# Side-chain swaps in a nanobody against ant replication protein A

An arginine on a target loop stood out in this binding site, offering a positive charge beside a hydrophobic patch on neighbouring strands. The target was the 70 kDa DNA-binding subunit of replication protein A from ants (Formicidae), possibly a single domain of it. All complexes were modelled, and all binding outcomes were predictions from those models rather than measurements.

Target: MYNLTEGALEKIMRDIDVPNPVLQVLSYKKLPRNANKDGSGNDRFRLLISDGQKLNSFTMLSAQLNDLITKNILNDYAICEITKYFMSSVYNNGEYKRVMLILDMEVLVSGDQVGNKIGNPTNIEMKP

Starting nanobody: EVQLVESGGGLVQAGGSLRLSCVASGITVDLLAIAWYRQPPGNERDWVATIVRTYTAYADSVKGRFTVSRDNAKNTLYLQMNSLEPEDTATYYCWDRLRDIWGQGTLVTVSS

Numbering runs sequentially along each chain, not by an antibody scheme. Every swap was made in the binder, and each candidate was compared with the parent, the best design up to that point.

## 1. Tyr55Met/Arg97Lys/Asp100Glu

With Tyr55Met/Arg97Lys/Asp100Glu, predicted binding weakened sharply. In the parent, Tyr55 hydrogen-bonded to the target's Gln64, Arg97 to its Leu61 backbone, and Asp100 formed a salt bridge with its Arg44. The candidate yielded no reliable complex, and no single swap could be blamed.

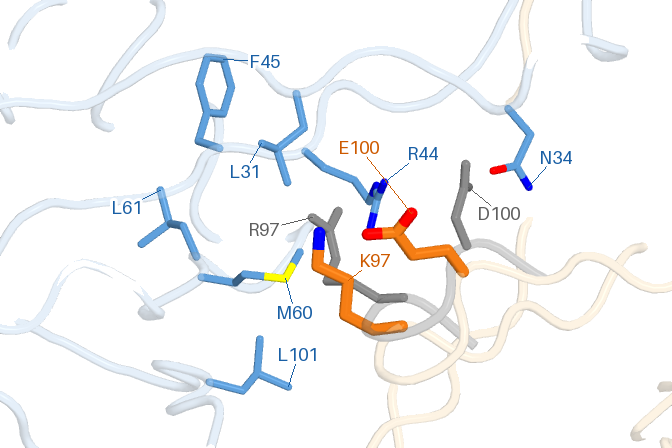
Arg97Lys/Asp100Glu overlaid on the parent's pose near target Asn34, Arg44 and Leu61, with old side chains gray, new ones orange and target residues blue. Dashes in these pictures mark polar contacts in a single prediction; the text follows the consensus of the predictions, so the two can differ.

## 2. Asp100Leu

For Asp100Leu, predicted binding was far lower, with no dependable placement on the target. Asp100, in CDR3, had hydrogen-bonded to the target's Asn34 besides pairing with Arg44. Leucine has a similar shape but no charge, suggesting that this site needed polar chemistry.

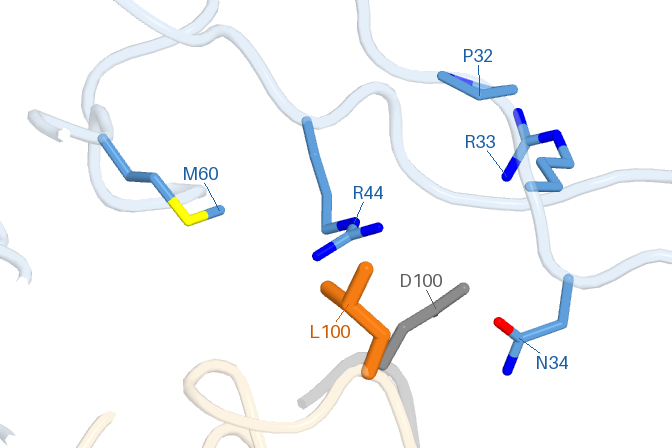
Asp100Leu overlaid near target Asn34 and Arg44.

## 3. Val52Met

Introducing Val52Met greatly decreased predicted affinity. Val52, in CDR2, had rested against the target's Phe86 and Leu103. Methionine is also hydrophobic, but its length may have crowded that patch; no trustworthy complex emerged to confirm this.

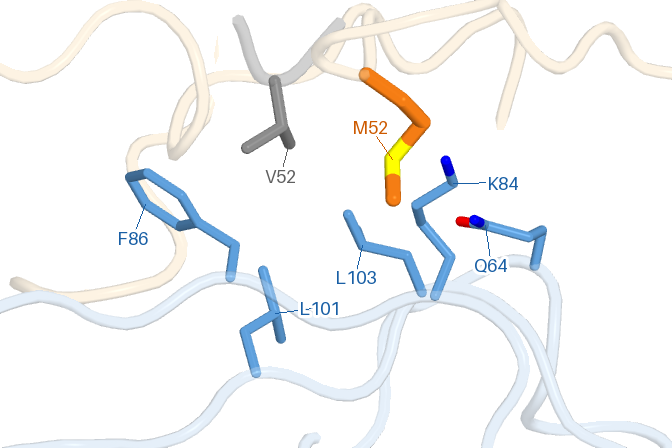
Val52Met overlaid near target Phe86 and Leu103.

## 4. Val52Pro

Val52Pro was predicted to make a much looser partner, and its position remained unresolved. Proline is compact, but it restricts the backbone and lacks an amide hydrogen, which may have distorted CDR2 beside the target's Phe86.

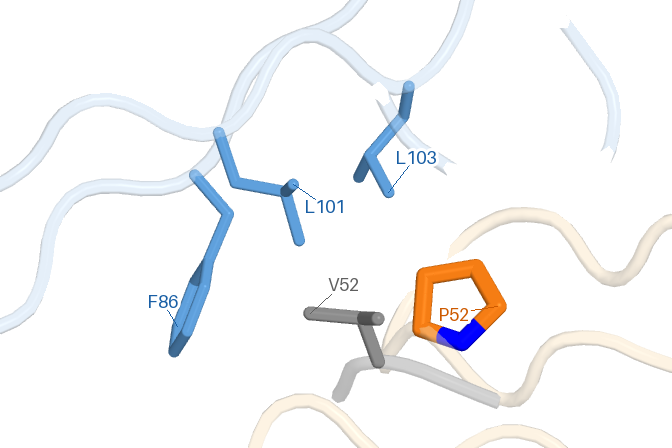
Val52Pro overlaid near target Phe86, Leu101 and Leu103.

## 5. Trp95Tyr/Leu98Phe/Asp100Leu

When introduced together, Trp95Tyr/Leu98Phe/Asp100Leu severely impaired modelled binding, leaving no settled complex. Trp95 had lain against the target's Asn42 and Arg44, and Leu98 against its Val90 and Leu101. Asp100Leu had been damaging alone, so the aromatic swaps could not be judged.

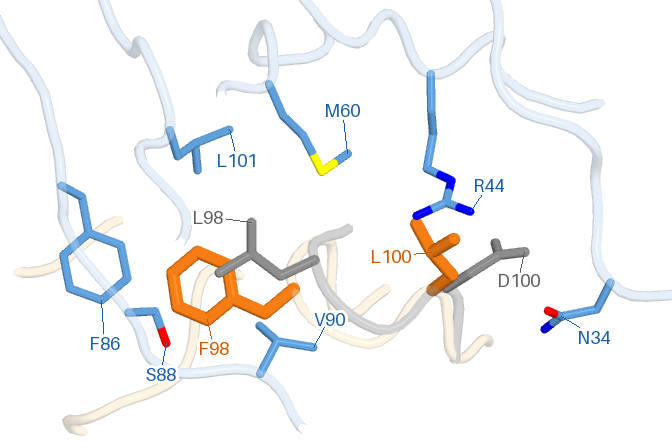
Leu98Phe/Asp100Leu overlaid near target Arg44, Val90 and Leu101.

## 6. Ala57Ser/Leu98Gly/Asp100Asn

For Ala57Ser/Leu98Gly/Asp100Asn, the computed result was a large loss, without a credible docking. Ala57 had only grazed the target's Gln64. Glycine removed a hydrophobic side chain and asparagine removed the charge facing the target's Arg44; either could have mattered.

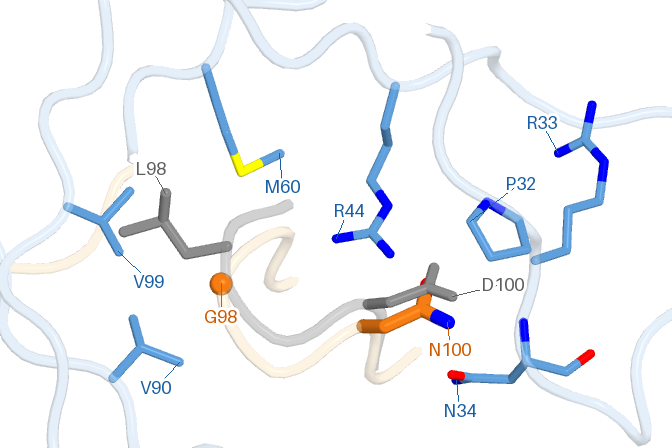
Leu98Gly/Asp100Asn overlaid near target Asn34, Arg44 and Val90.

## 7. Ala33Phe/Tyr55Phe/Asp100Tyr

With Ala33Phe/Tyr55Phe/Asp100Tyr, predicted binding fell steeply, and no arrangement was convincing. The swaps added bulk where Ala33 had brushed the target's Phe86 and Leu101, removed the Tyr55 hydroxyl and gave up the salt bridge. Their effects could not be separated.

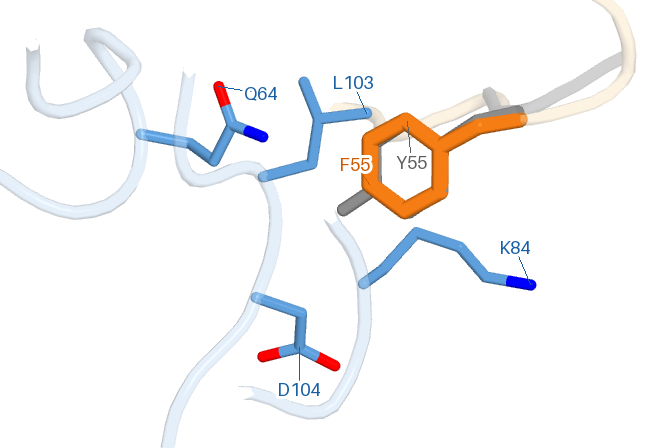
Tyr55Phe overlaid near target Gln64, Lys84 and Leu103.

## 8. Arg97Lys

For Arg97Lys, predicted binding was lower. Like arginine, lysine contacted the target's Arg44, Ser62 and Leu61 backbone. It lost Ala63 but gained Met60, Leu101 and a hydrogen bond to the Asp43 backbone. These contacts did not readily explain the decline.

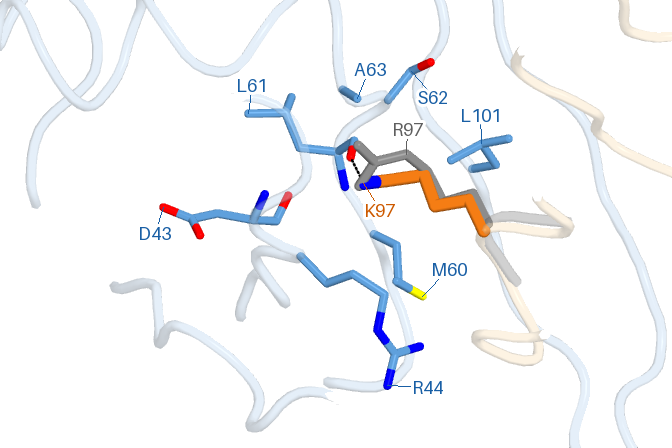
Arg97Lys near target Asp43, Arg44, Leu61 and Ser62.

## 9. Asp100Trp

Introducing Asp100Trp greatly reduced predicted affinity and left the complex undefined. A large, neutral indole could not replace the salt bridge to the target's Arg44 and may also have crowded Asn34.

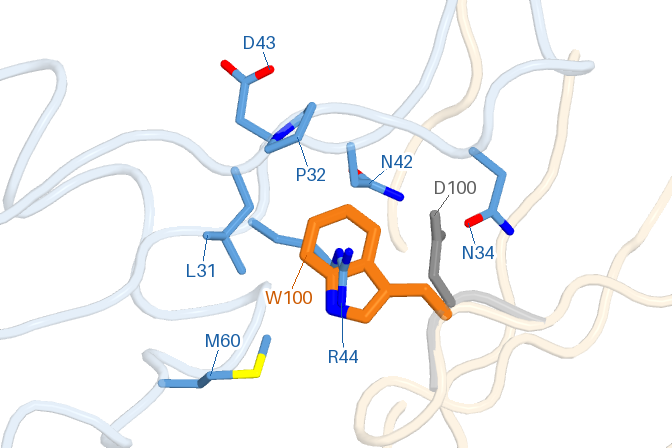
Asp100Trp overlaid near target Asn34 and Arg44.

## 10. Ala33Pro/Arg97Lys/Ile101Met

Ala33Pro/Arg97Lys/Ile101Met was predicted to give a far looser partner, with no reliable placement. The binder's Ile101 had made no persistent target contact. Because Arg97Lys alone had cost less, the other swaps probably contributed, perhaps by altering loop shape.

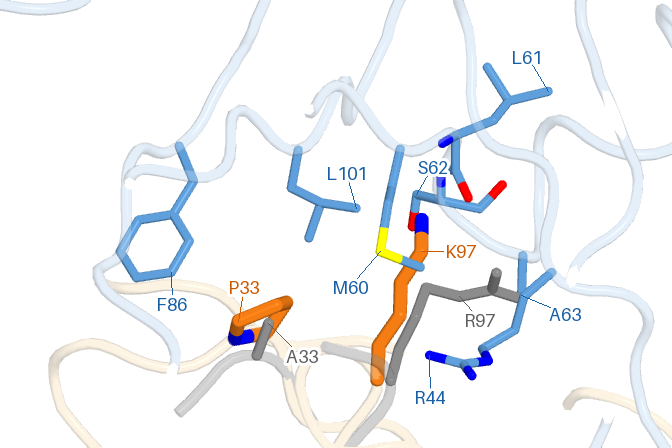
Ala33Pro/Arg97Lys overlaid near target Arg44, Ser62 and Phe86.

## 11. Leu98Tyr

Once introduced, Leu98Tyr strongly impaired modelled binding. Leucine had nestled against the target's Val90 and Leu101. A rigid ring with a polar tip may have fitted that surface poorly, although no dependable complex was available to inspect.

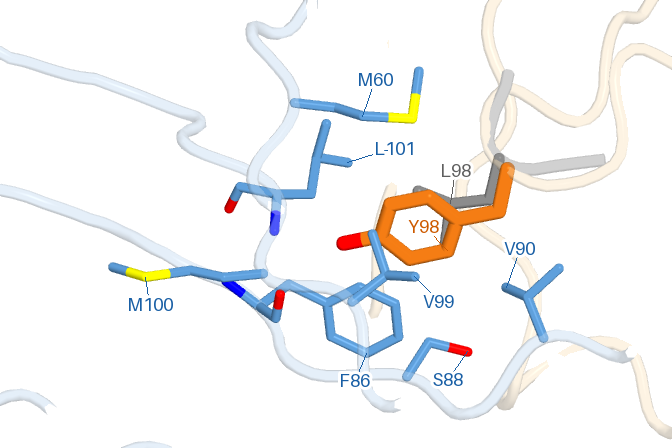
Leu98Tyr overlaid near target Phe86, Val90 and Leu101.

## 12. Leu98Pro

For Leu98Pro, the prediction was a large loss and an unresolved complex. Proline probably reached less far toward the target's Val90 and Leu101 while constraining CDR3. Together with tyrosine, it suggested that leucine's shape mattered.

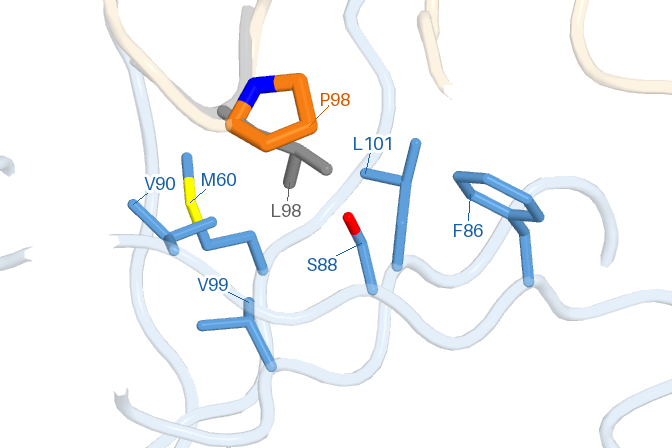
Leu98Pro overlaid near target Val90 and Leu101.

## 13. Tyr55Phe

With Tyr55Phe, predicted binding improved, and this candidate became the parent. Hydrogen bonds to the target's Gln64 and Leu103 backbone disappeared, as did contact with Lys84, while the ring lay against Gln64 and Leu103. The hydroxyl may have cost more to desolvate than its bonds repaid. The loss in candidate 7 therefore probably involved the accompanying swaps.

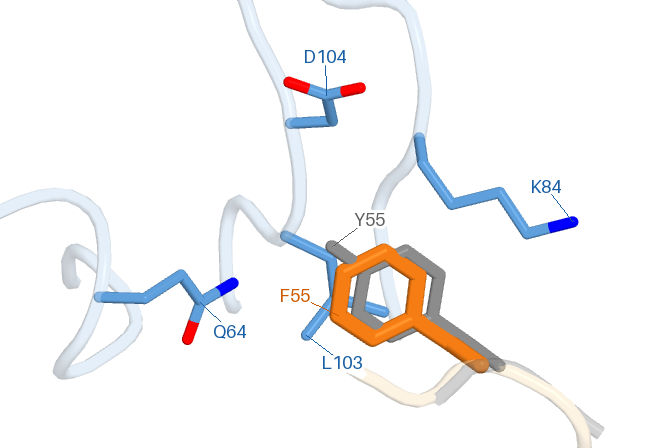
Tyr55Phe near target Gln64, Lys84 and Leu103.

## 14. Asp30Asn/Leu31Ala/Asp100Ser

For Asp30Asn/Leu31Ala/Asp100Ser, predicted binding was much lower, with no settled docking. Both CDR1 residues had only skimmed the target's Phe86. Serine could not form the salt bridge to its Arg44, a plausible cause that this combination did not isolate.

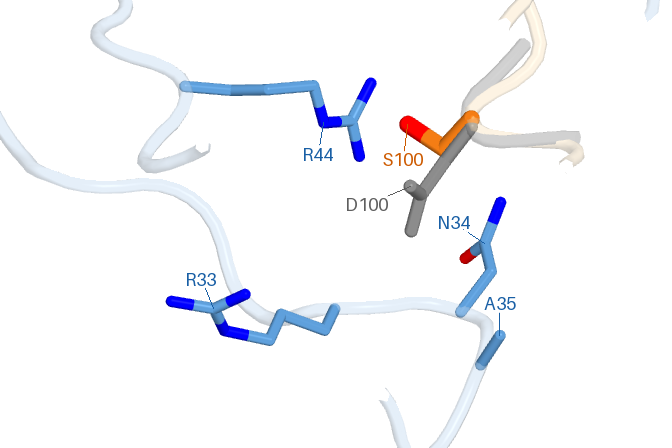
Asp100Ser overlaid near target Asn34 and Arg44.

## 15. Thr50Ile/Phe55Leu/Arg97Lys

Introducing Thr50Ile/Phe55Leu/Arg97Lys sharply decreased predicted affinity, and no credible complex formed. Isoleucine could not keep Thr50's hydrogen bond to the target's Gln64, leucine removed the ring beside its Leu103, and lysine had already been unfavourable. All three may have contributed.

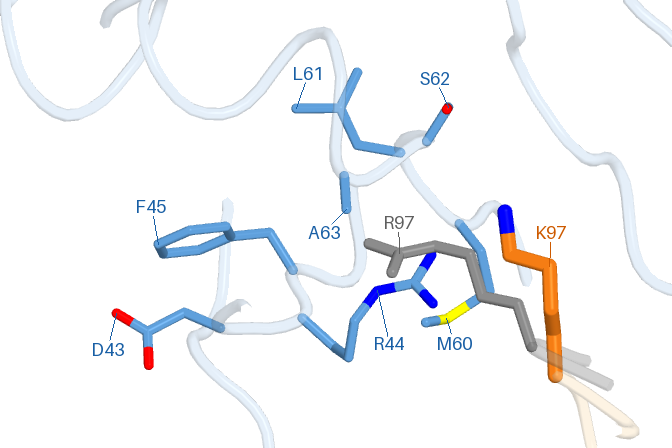
Arg97Lys near target Arg44, Leu61 and Ser62.

## 16. Val52Thr

Val52Thr was predicted to make a much looser partner, of uncertain placement. Threonine keeps valine's branched shape but exchanges a methyl for a hydroxyl. In this parent, that polarity may have been costly beside the target's Phe86 and Leu103.

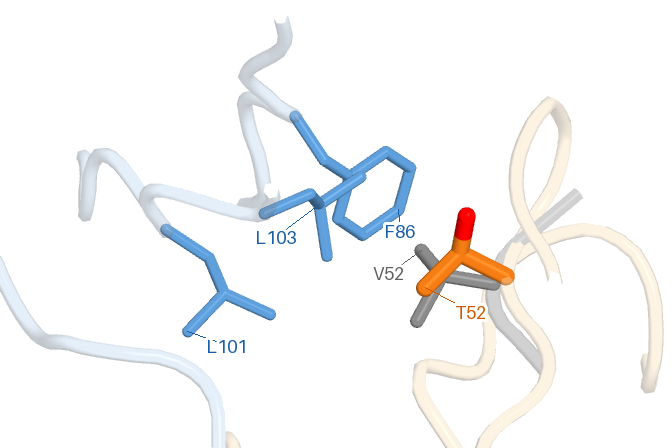
Val52Thr overlaid near target Phe86 and Leu103.

## 17. Ala33Pro/Ala57Pro/Leu98Ile

When combined, Ala33Pro/Ala57Pro/Leu98Ile severely impaired modelled binding, leaving no trustworthy complex. Ala33 had lightly touched the target's Leu101, and Ala57 had rested on its Gln64. Two prolines could have strained the binder, while isoleucine altered the branching that faced the target's Val90.

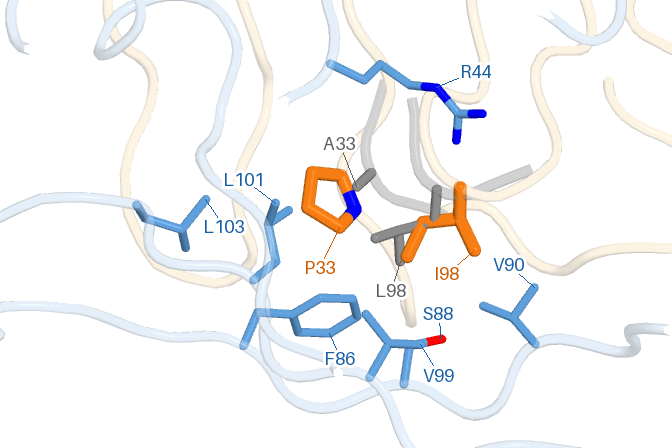
Ala33Pro/Leu98Ile overlaid near target Phe86, Val90 and Leu101.

## 18. Asp30Glu/Val52Thr/Arg97Glu

For Asp30Glu/Val52Thr/Arg97Glu, the computed result was a gain, and all three swaps were kept. Glu30 made no lasting target contact, and Thr52 still met the target's Phe86 and Leu103. Position 97 retained its backbone hydrogen bond to the target's Arg44 but exchanged bonds with Asp43, Leu61 and Asn66 for bonds with Ser62 and the Ala63 backbone.

Elsewhere, the binder's Tyr37 gained a hydrogen bond to the target's Asn42, and Ala33 settled against its Phe86, while contacts with its Gly41 and Lys37 were lost. Reversing a positive charge near the target's Arg44 may have helped, but no swap could be credited alone. Since Val52Thr had been harmful by itself, its effect evidently depended on context.

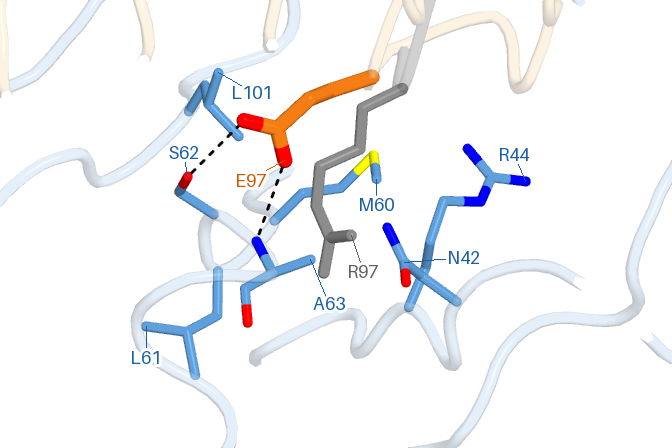
Arg97Glu near target Arg44, Ser62 and Ala63.

## The resulting design and the target's preferences

Candidate 18 was the best overall, carrying Asp30Glu/Val52Thr/Tyr55Phe/Arg97Glu. It was predicted to bind far better than the starting nanobody, through a confidently modelled interface.

Final nanobody: EVQLVESGGGLVQAGGSLRLSCVASGITVELLAIAWYRQPPGNERDWVATITRTFTAYADSVKGRFTVSRDNAKNTLYLQMNSLEPEDTATYYCWDELRDIWGQGTLVTVSS

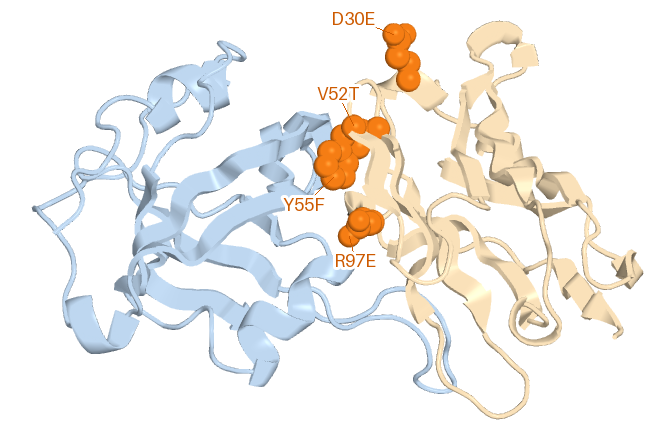
The whole final complex, with the target pale blue, the binder pale orange and side chains that differ from the start as orange spheres.

On the polar side of the site, the predictions favoured aspartate at binder position 100, facing the target's Arg44 and Asn34. Every candidate replacing it fared far worse, although only leucine and tryptophan were tested alone. Glutamate at 97 suited the target's Ser62 and Ala63, at least in combination. The binder's Tyr37 and Trp95 supported this side at the target's Asn42, and Arg99 bonded to its Ser88 and Ser89.

On the hydrophobic side, the predictions favoured leucine at 98 against the target's Val90 and Leu101, and phenylalanine over tyrosine at 55 against its Leu103. Position 52, facing the target's Phe86, preferred a small branched side chain: valine, or threonine when accompanied by the two glutamates. The models argued against losing Asp100, against lysine at 97, methionine at 52 or tyrosine at 98, and against proline at 52 or 98.